A site that mixes aromatic rings with charged side chains poses a double problem: a binder must cover the greasy surfaces without leaving the charges stranded, away from both water and a partner. Such a site lies on the TlpA disulfide reductase family protein of Xanthocytophaga flavus. Every structure and every gain or loss in binding here is a computed prediction, untested by experiment.

The target sequence: MAPDFVQSDTAGRQVHLSDFKGKYVLVDFWASWCSPCRQESPYLVKAYQQFKNKNFTILSISLDKNATNWQKAITADKLTWTHVSDLNFWKNAVAVQYSVDSIPFNLLLDPAGKIIALNLRTDAIEETLKAVLK

The starting binder, a 63-residue minibinder: RYSEDLEELFDFLEDMFDEFQDRRDELADNGDDDDEELIRELEEIMQMLSQMTMFIMRLIRNQ

Co-folded model of the target and the binder:
Amino acid sequence: MAPDFVQSDTAGRQVHLSDFKGKYVLVDFWASWCSPCRQESPYLVKAYQQFKNKNFTILSISLDKNATNWQKAITADKLTWTHVSDLNFWKNAVAVQYSVDSIPFNLLLDPAGKIIALNLRTDAIEETLKAVLK
Amino acid sequence: RYSEDLEELFDFLEDMFDEFQDRRDELADNGDDDDEELIRELEEIMQMLSQMTMFIMRLIRNQ
Repeated sequence: MAPDFVQSDTAGRQVHLSDFKGKYVLVDFWASWCSPCRQESPYLVKAYQQFKNKNFTILSISLDKNATNWQKAITADKLTWTHVSDLNFWKNAVAVQYSVDSIPFNLLLDPAGKIIALNLRTDAIEETLKAVLK
Repeated sequence: RYSEDLEELFDFLEDMFDEFQDRRDELADNGDDDDEELIRELEEIMQMLSQMTMFIMRLIRNQ
């Protein structure tokens, strides 16, 4: 079971992981300054657009320190799902809690919050979602 | 003392990352085409610093 957490979205509202119970959730760790993360953005966008209406969403956690760069990257890469951060770089509380020491990194949760996949990259994101979503 | 040295190193590298990011952002906001190569070089330095801070953070967490 994935531990619950809370961080603020781009408007300053608190978002809990538990708010997403009942959906498949890809929890994504990234940053605007992370070149390999930016290279994954098109694959995340493709998966989101294909599956967002099939009980699926993405929750992205940013290791950014600068809110402007964070928001610019969201817009530039078309990352139109929920984004949270505490703007604390590698000391981001969720990244510490989940022992994330490399980005990009992600985990896929089922509707009960159980971790069912780790660190899906490129085409594996879509392939895995096709297998678990109908 | 060892863990204090690692945290000081992390903080130093993070400060360096911030300084290079601020400088990169200033140049990008100016929009001067003559600065494109310098911006790219600053971005490469930032990428190296982020990898170094991540490695140091990993050492801190393994104590």

The binder presents two helices. The first meets the target's Trp33, Lys65, Asn69, Phe89, Trp90 and Lys91, while the second shares several of these and reaches Val100 and Asp101. Each round modifies the running best, initially the starting binder, and is judged against it.

The first round puts glycine in place of Met54, which rests on the target's Trp90 and Asp101 from the second helix. The result is a far better predicted binder and becomes the running best. Gly54 hardly reaches either residue, but binder Thr53 gains a hydrogen bond to Trp90, Gln47 gains one to the target's Ser35 backbone, and the salt bridge with Asp101 passes from Arg58 to Arg61. Removing bulk probably lets the helix settle more snugly.

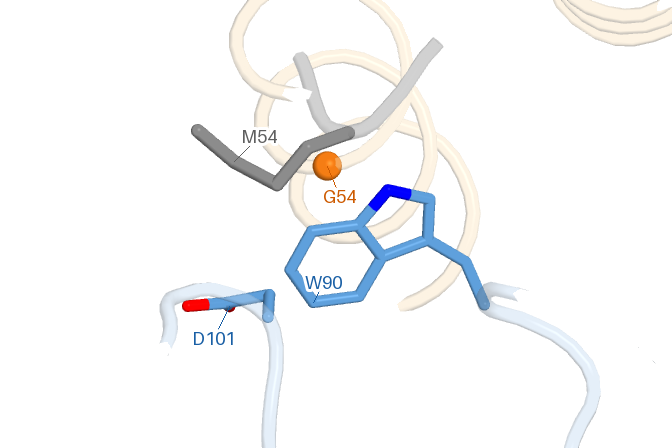
Glycine in place of Met54 beside target Trp90 and Asp101, with the old side chain gray, the new residue orange and the target's residues blue. Here and below, any dashes link polar atoms that lie close in one sampled model; the text follows the consensus of the predictions, so the two can differ.

Next comes serine in place of Glu14, a first-helix residue that lies against target Lys65 and Phe89 and forms a salt bridge with the lysine. This is a better predicted binder, and the edit stays. Ser14 keeps the Phe89 contact and hydrogen-bonds to Lys65, including through backbone. A compact, neutral group may fit beside the ring more comfortably than a carboxylate.

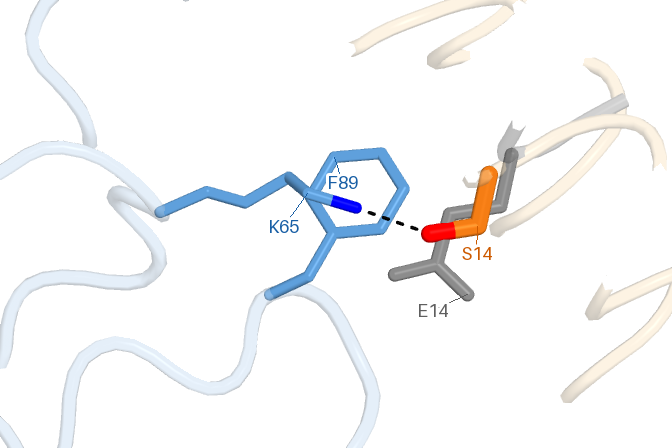
Serine in place of Glu14, with target Lys65 and Phe89.

Isoleucine in place of Phe10 alters a first-helix residue that leans on target Trp90 and Lys91. The variant is a far poorer predicted binder. It has no reliable modelled placement on the target, so its contacts cannot be read, but a branched side chain plausibly fails to replace a broad, flat ring.

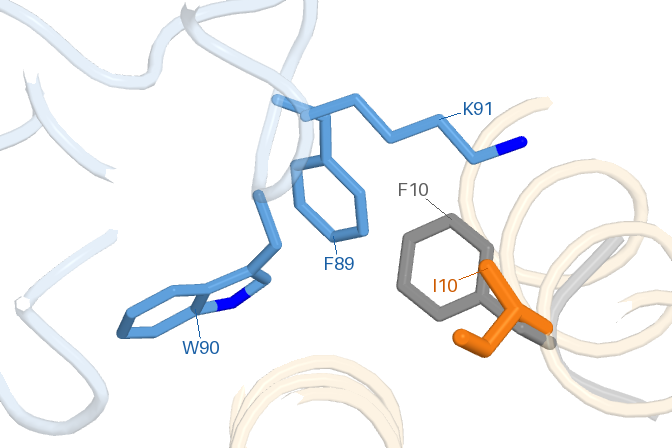
Isoleucine in place of Phe10, with target Phe89, Trp90 and Lys91.

Further along that helix, Gln21 only grazes target Trp33, Lys65, Asn66 and Asn69. Glutamate in place of Gln21 gives a poorer predicted binder. It adds a hydrogen bond to Asn69, so the contacts alone do not explain the loss.

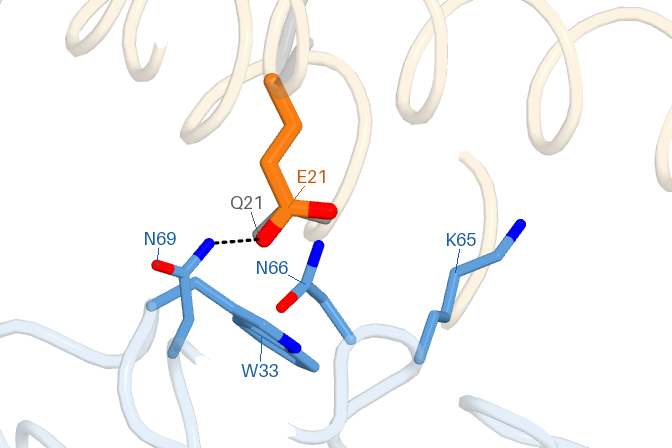
Glutamate in place of Gln21, with target Trp33, Lys65, Asn66 and Asn69.

The following round tries aspartate in place of Gln21, at the same lightly engaged position. This one is a far poorer predicted binder. Asp21 also bonds to target Asn69, but binder Asp25 loses its own bond there, Asp29 loses a salt bridge with target Lys72, and Arg61 leaves target Ser99. Both results suggest that negative charge is unwelcome between the binder's Asp18 and Asp25.

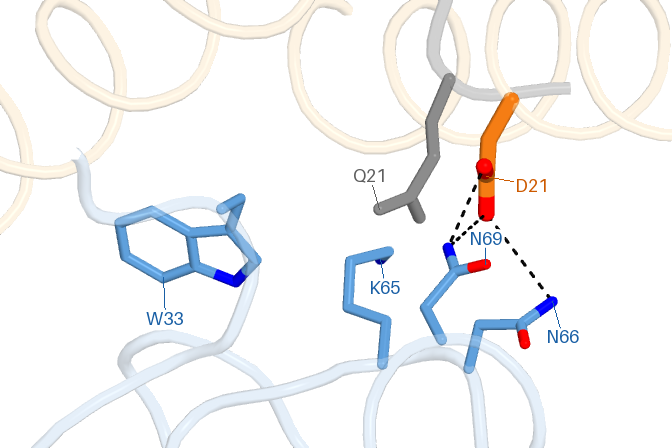
Aspartate in place of Gln21, with target Trp33, Lys65, Asn66 and Asn69.

Tyrosine in place of Asp18 changes a residue that touches target Lys65 and pairs with its charge. A far poorer predicted binder results. The ring lies on Lys65 and Phe89, but the salt bridge goes, as do the contacts of binder Ser14 and Phe17 with Lys65. The aspartate likely holds that lysine where its neighbors can use it.

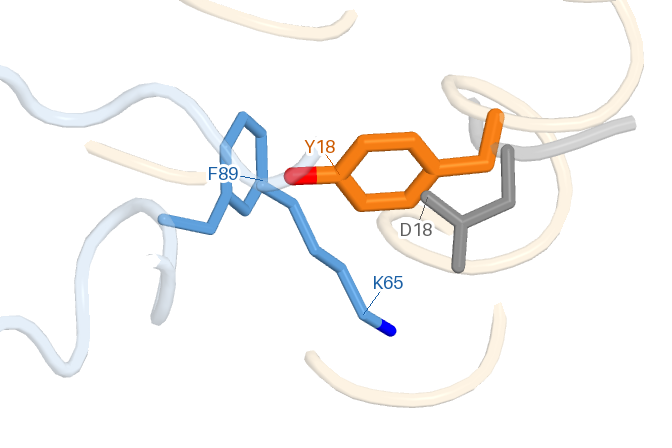
Tyrosine in place of Asp18, with target Lys65 and Phe89.

One round combines arginine in place of Asp18, leucine in place of Gly54 and tyrosine in place of Arg58. The old residues respectively pair with target Lys65, skim Trp90 and Asp101, and rest on Asp101. Together the edits make a far poorer predicted binder, with no dependable bound arrangement. Charge repulsion at Lys65 and renewed bulk at binder position 54 are both possible causes, but neither is isolated.

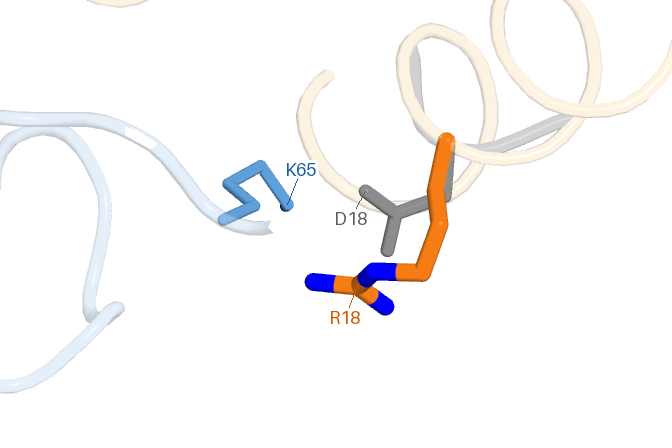
Arginine in place of Asp18 near target Lys65, with the variant laid onto the earlier design's pose.

Methionine in place of Arg58 is then tried alone, where the second helix rests on target Asp101. It is a poorer predicted binder. Methionine keeps the contact, which suggests that positive charge near the aspartate helps even without a salt bridge.

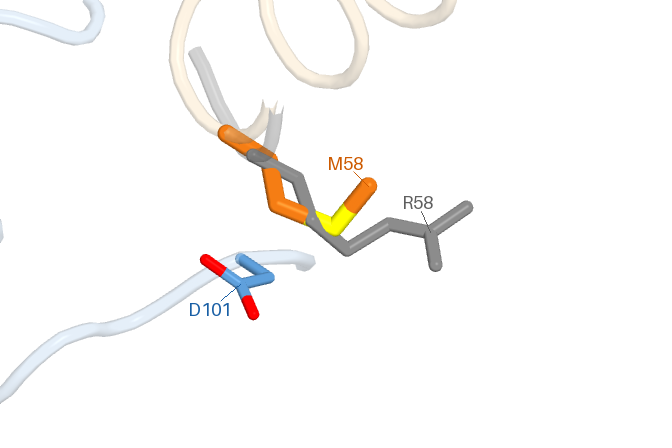
Methionine in place of Arg58, with target Asp101.

Another combination puts asparagine in place of Ser14, glutamine in place of Gly54 and proline in place of Arg58. These positions meet target Lys65 and Phe89, the edge of Trp90, and Asp101. The design is a far poorer predicted binder, and its position on the target is uncertain. Proline tends to disrupt helices, though the blame cannot be assigned to one edit.

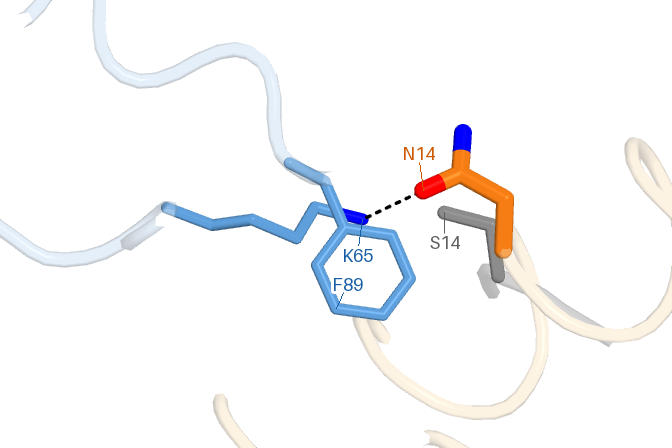
Asparagine in place of Ser14, with target Lys65 and Phe89.

Leucine in place of Phe10 returns to the ring covering target Trp90 and Lys91. The outcome is a far poorer predicted binder. Leu10 misses Trp90 and scarcely reaches Lys91, and binder Met57 loses Lys91 too, while contacts around Trp90 rearrange. Taken with isoleucine, this implies that hydrophobicity is not enough without the ring's reach and shape.

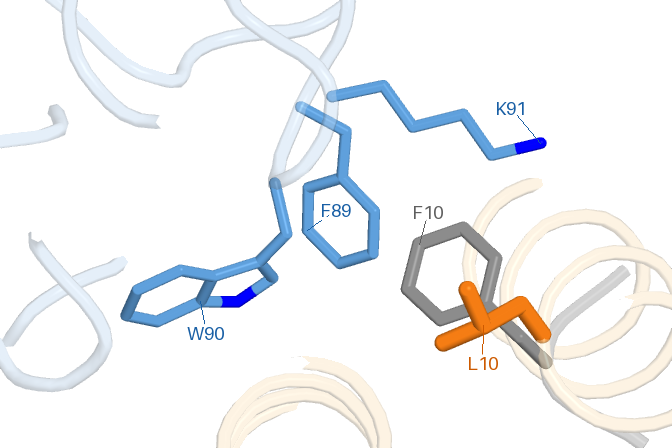
Leucine in place of Phe10, with target Phe89, Trp90 and Lys91.

From the second helix, Met57 lies on the same target pair, Trp90 and Lys91. Arginine in place of Met57 makes a far poorer predicted binder. Both contacts persist, but binder Glu7 loses its salt bridge with Lys91. A positive charge so close to that lysine is the likely trouble.

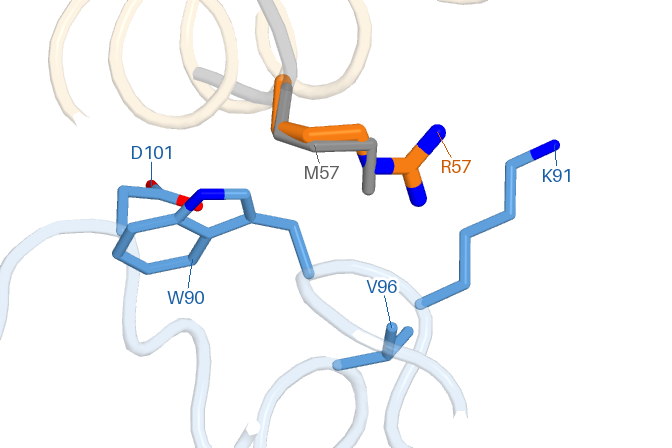
Arginine in place of Met57, with target Trp90, Lys91, Val96 and Asp101.

Glycine in place of Ser50 trims a second-helix residue that touches target Trp33 and makes a backbone hydrogen bond with Trp90. This better predicted binder takes over as the running best. The backbone bond survives, binder Thr53 now nestles against Trp90, and Gln47 engages target Ser35. A closer fit apparently outweighs losing the Trp33 contact and the salt bridges from binder Glu7 and Asp11 to target Lys91.

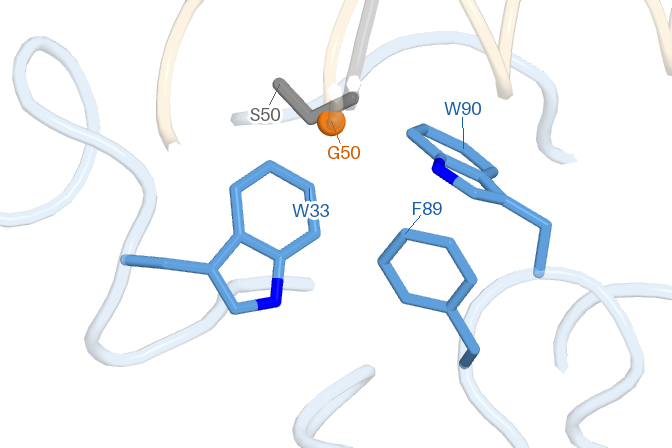
Glycine in place of Ser50, with target Trp33, Phe89 and Trp90.

The next round brings asparagine in place of Asp25, phenylalanine in place of Met57 and lysine in place of Arg58. The old residues respectively hydrogen-bond to target Asn69, cover Trp90 and Lys91, and touch Asp101. The combination is a better predicted binder, so all three edits carry forward. Those contacts remain, Phe57 also reaches target Val96, and binder Arg61 bonds to the backbone of target Val100. Wider nonpolar coverage may help, but no edit can take the credit alone.

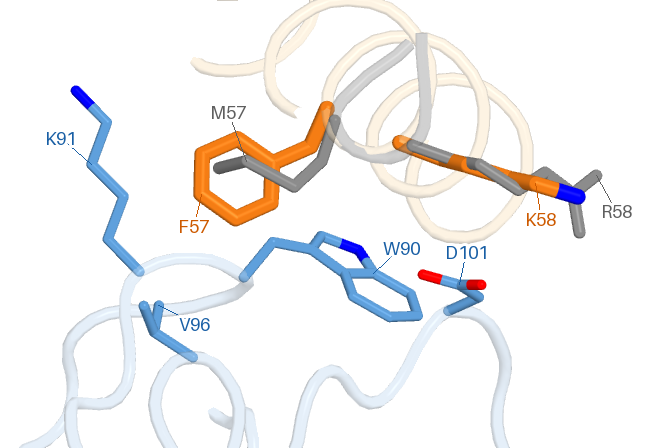
Phenylalanine in place of Met57 and lysine in place of Arg58, with target Trp90, Lys91, Val96 and Asp101.

Glutamate in place of Gln47 adds charge where the second helix touches target Ser35. The variant is about as good a predicted binder, and the running best stands. Glu47 keeps the contact and hydrogen-bonds to the Ser35 backbone, a gain perhaps offset by the cost of drawing a charge out of water.

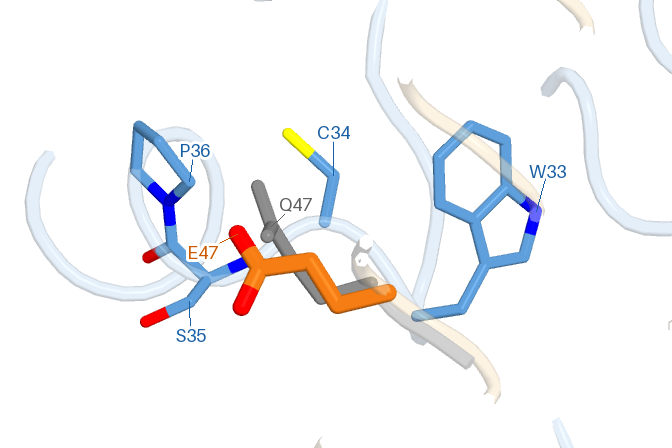
Glutamate in place of Gln47, with target Trp33, Cys34, Ser35 and Pro36.

Arginine in place of Asp5 reverses a first-helix charge that has no lasting contact with the target. Predicted binding is essentially unchanged, and the edit is not kept. Arg5 finds no steady partner either, which probably explains the indifference.

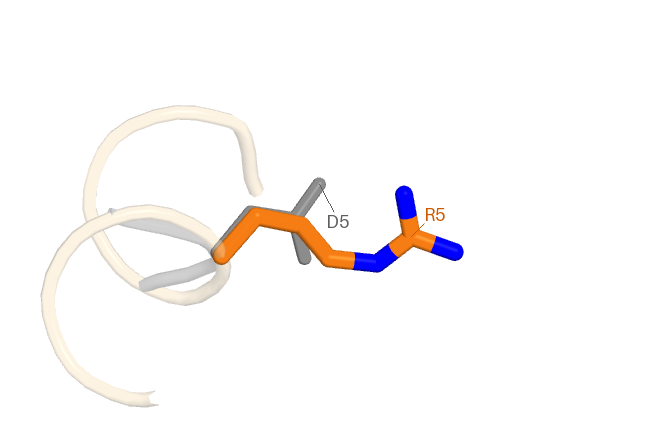
Arginine in place of Asp5, with no target residue close enough to draw.

Tryptophan in place of Phe17 enlarges the first-helix ring that sits against target Trp33, Lys65 and Phe89. It yields a far poorer predicted binder. The same residues remain in contact, so the cause is not evident, although the larger ring may fit this space badly.

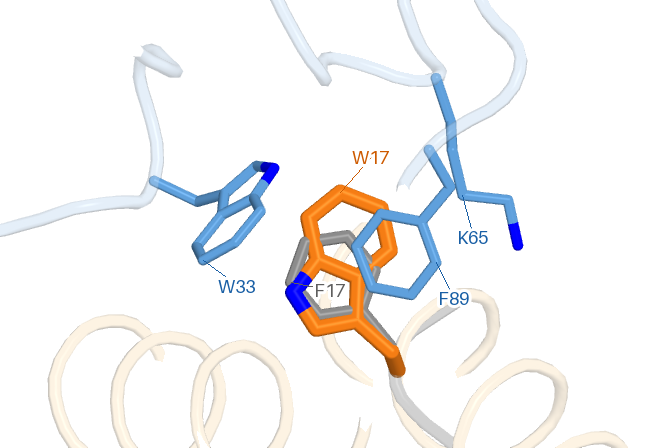
Tryptophan in place of Phe17, with target Trp33, Lys65 and Phe89.

The overall best carries Ser14, Asn25, Gly50, Gly54, Phe57 and Lys58. It is a far better predicted binder than the starting design, and its interface is modelled with confidence.

Its sequence: RYSEDLEELFDFLSDMFDEFQDRRNELADNGDDDDEELIRELEEIMQMLGQMTGFIFKLIRNQ

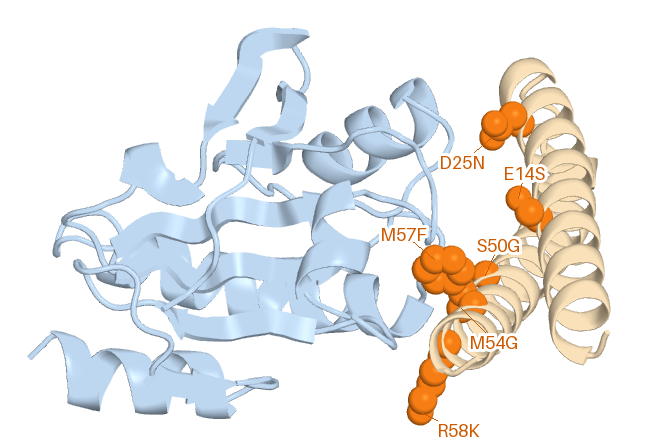
The whole final complex, with the target pale blue, the binder pale orange and the side chains that differ from the start as orange spheres.

For this target, the predictions favor phenylalanine at binder positions 10 and 17, the former over target Trp90 and Lys91, the latter against Trp33 and Phe89. They favor glycine at 50 and 54, which seems to let the second helix sit close to Trp90, and a nonpolar side chain at 57. Around this core, small, polar Ser14 and acidic Asp18 hold target Lys65, Asn25 bonds to target Asn69, and positive side chains at 58 and 61 face target Asp101.

The predictions disfavor leucine or isoleucine at binder position 10, tryptophan at 17, tyrosine at 18, an acid at 21, arginine at 57 and methionine at 58. Across the site, fit and well-placed charge appear to matter more than simply adding a hydrogen bond or a larger side chain.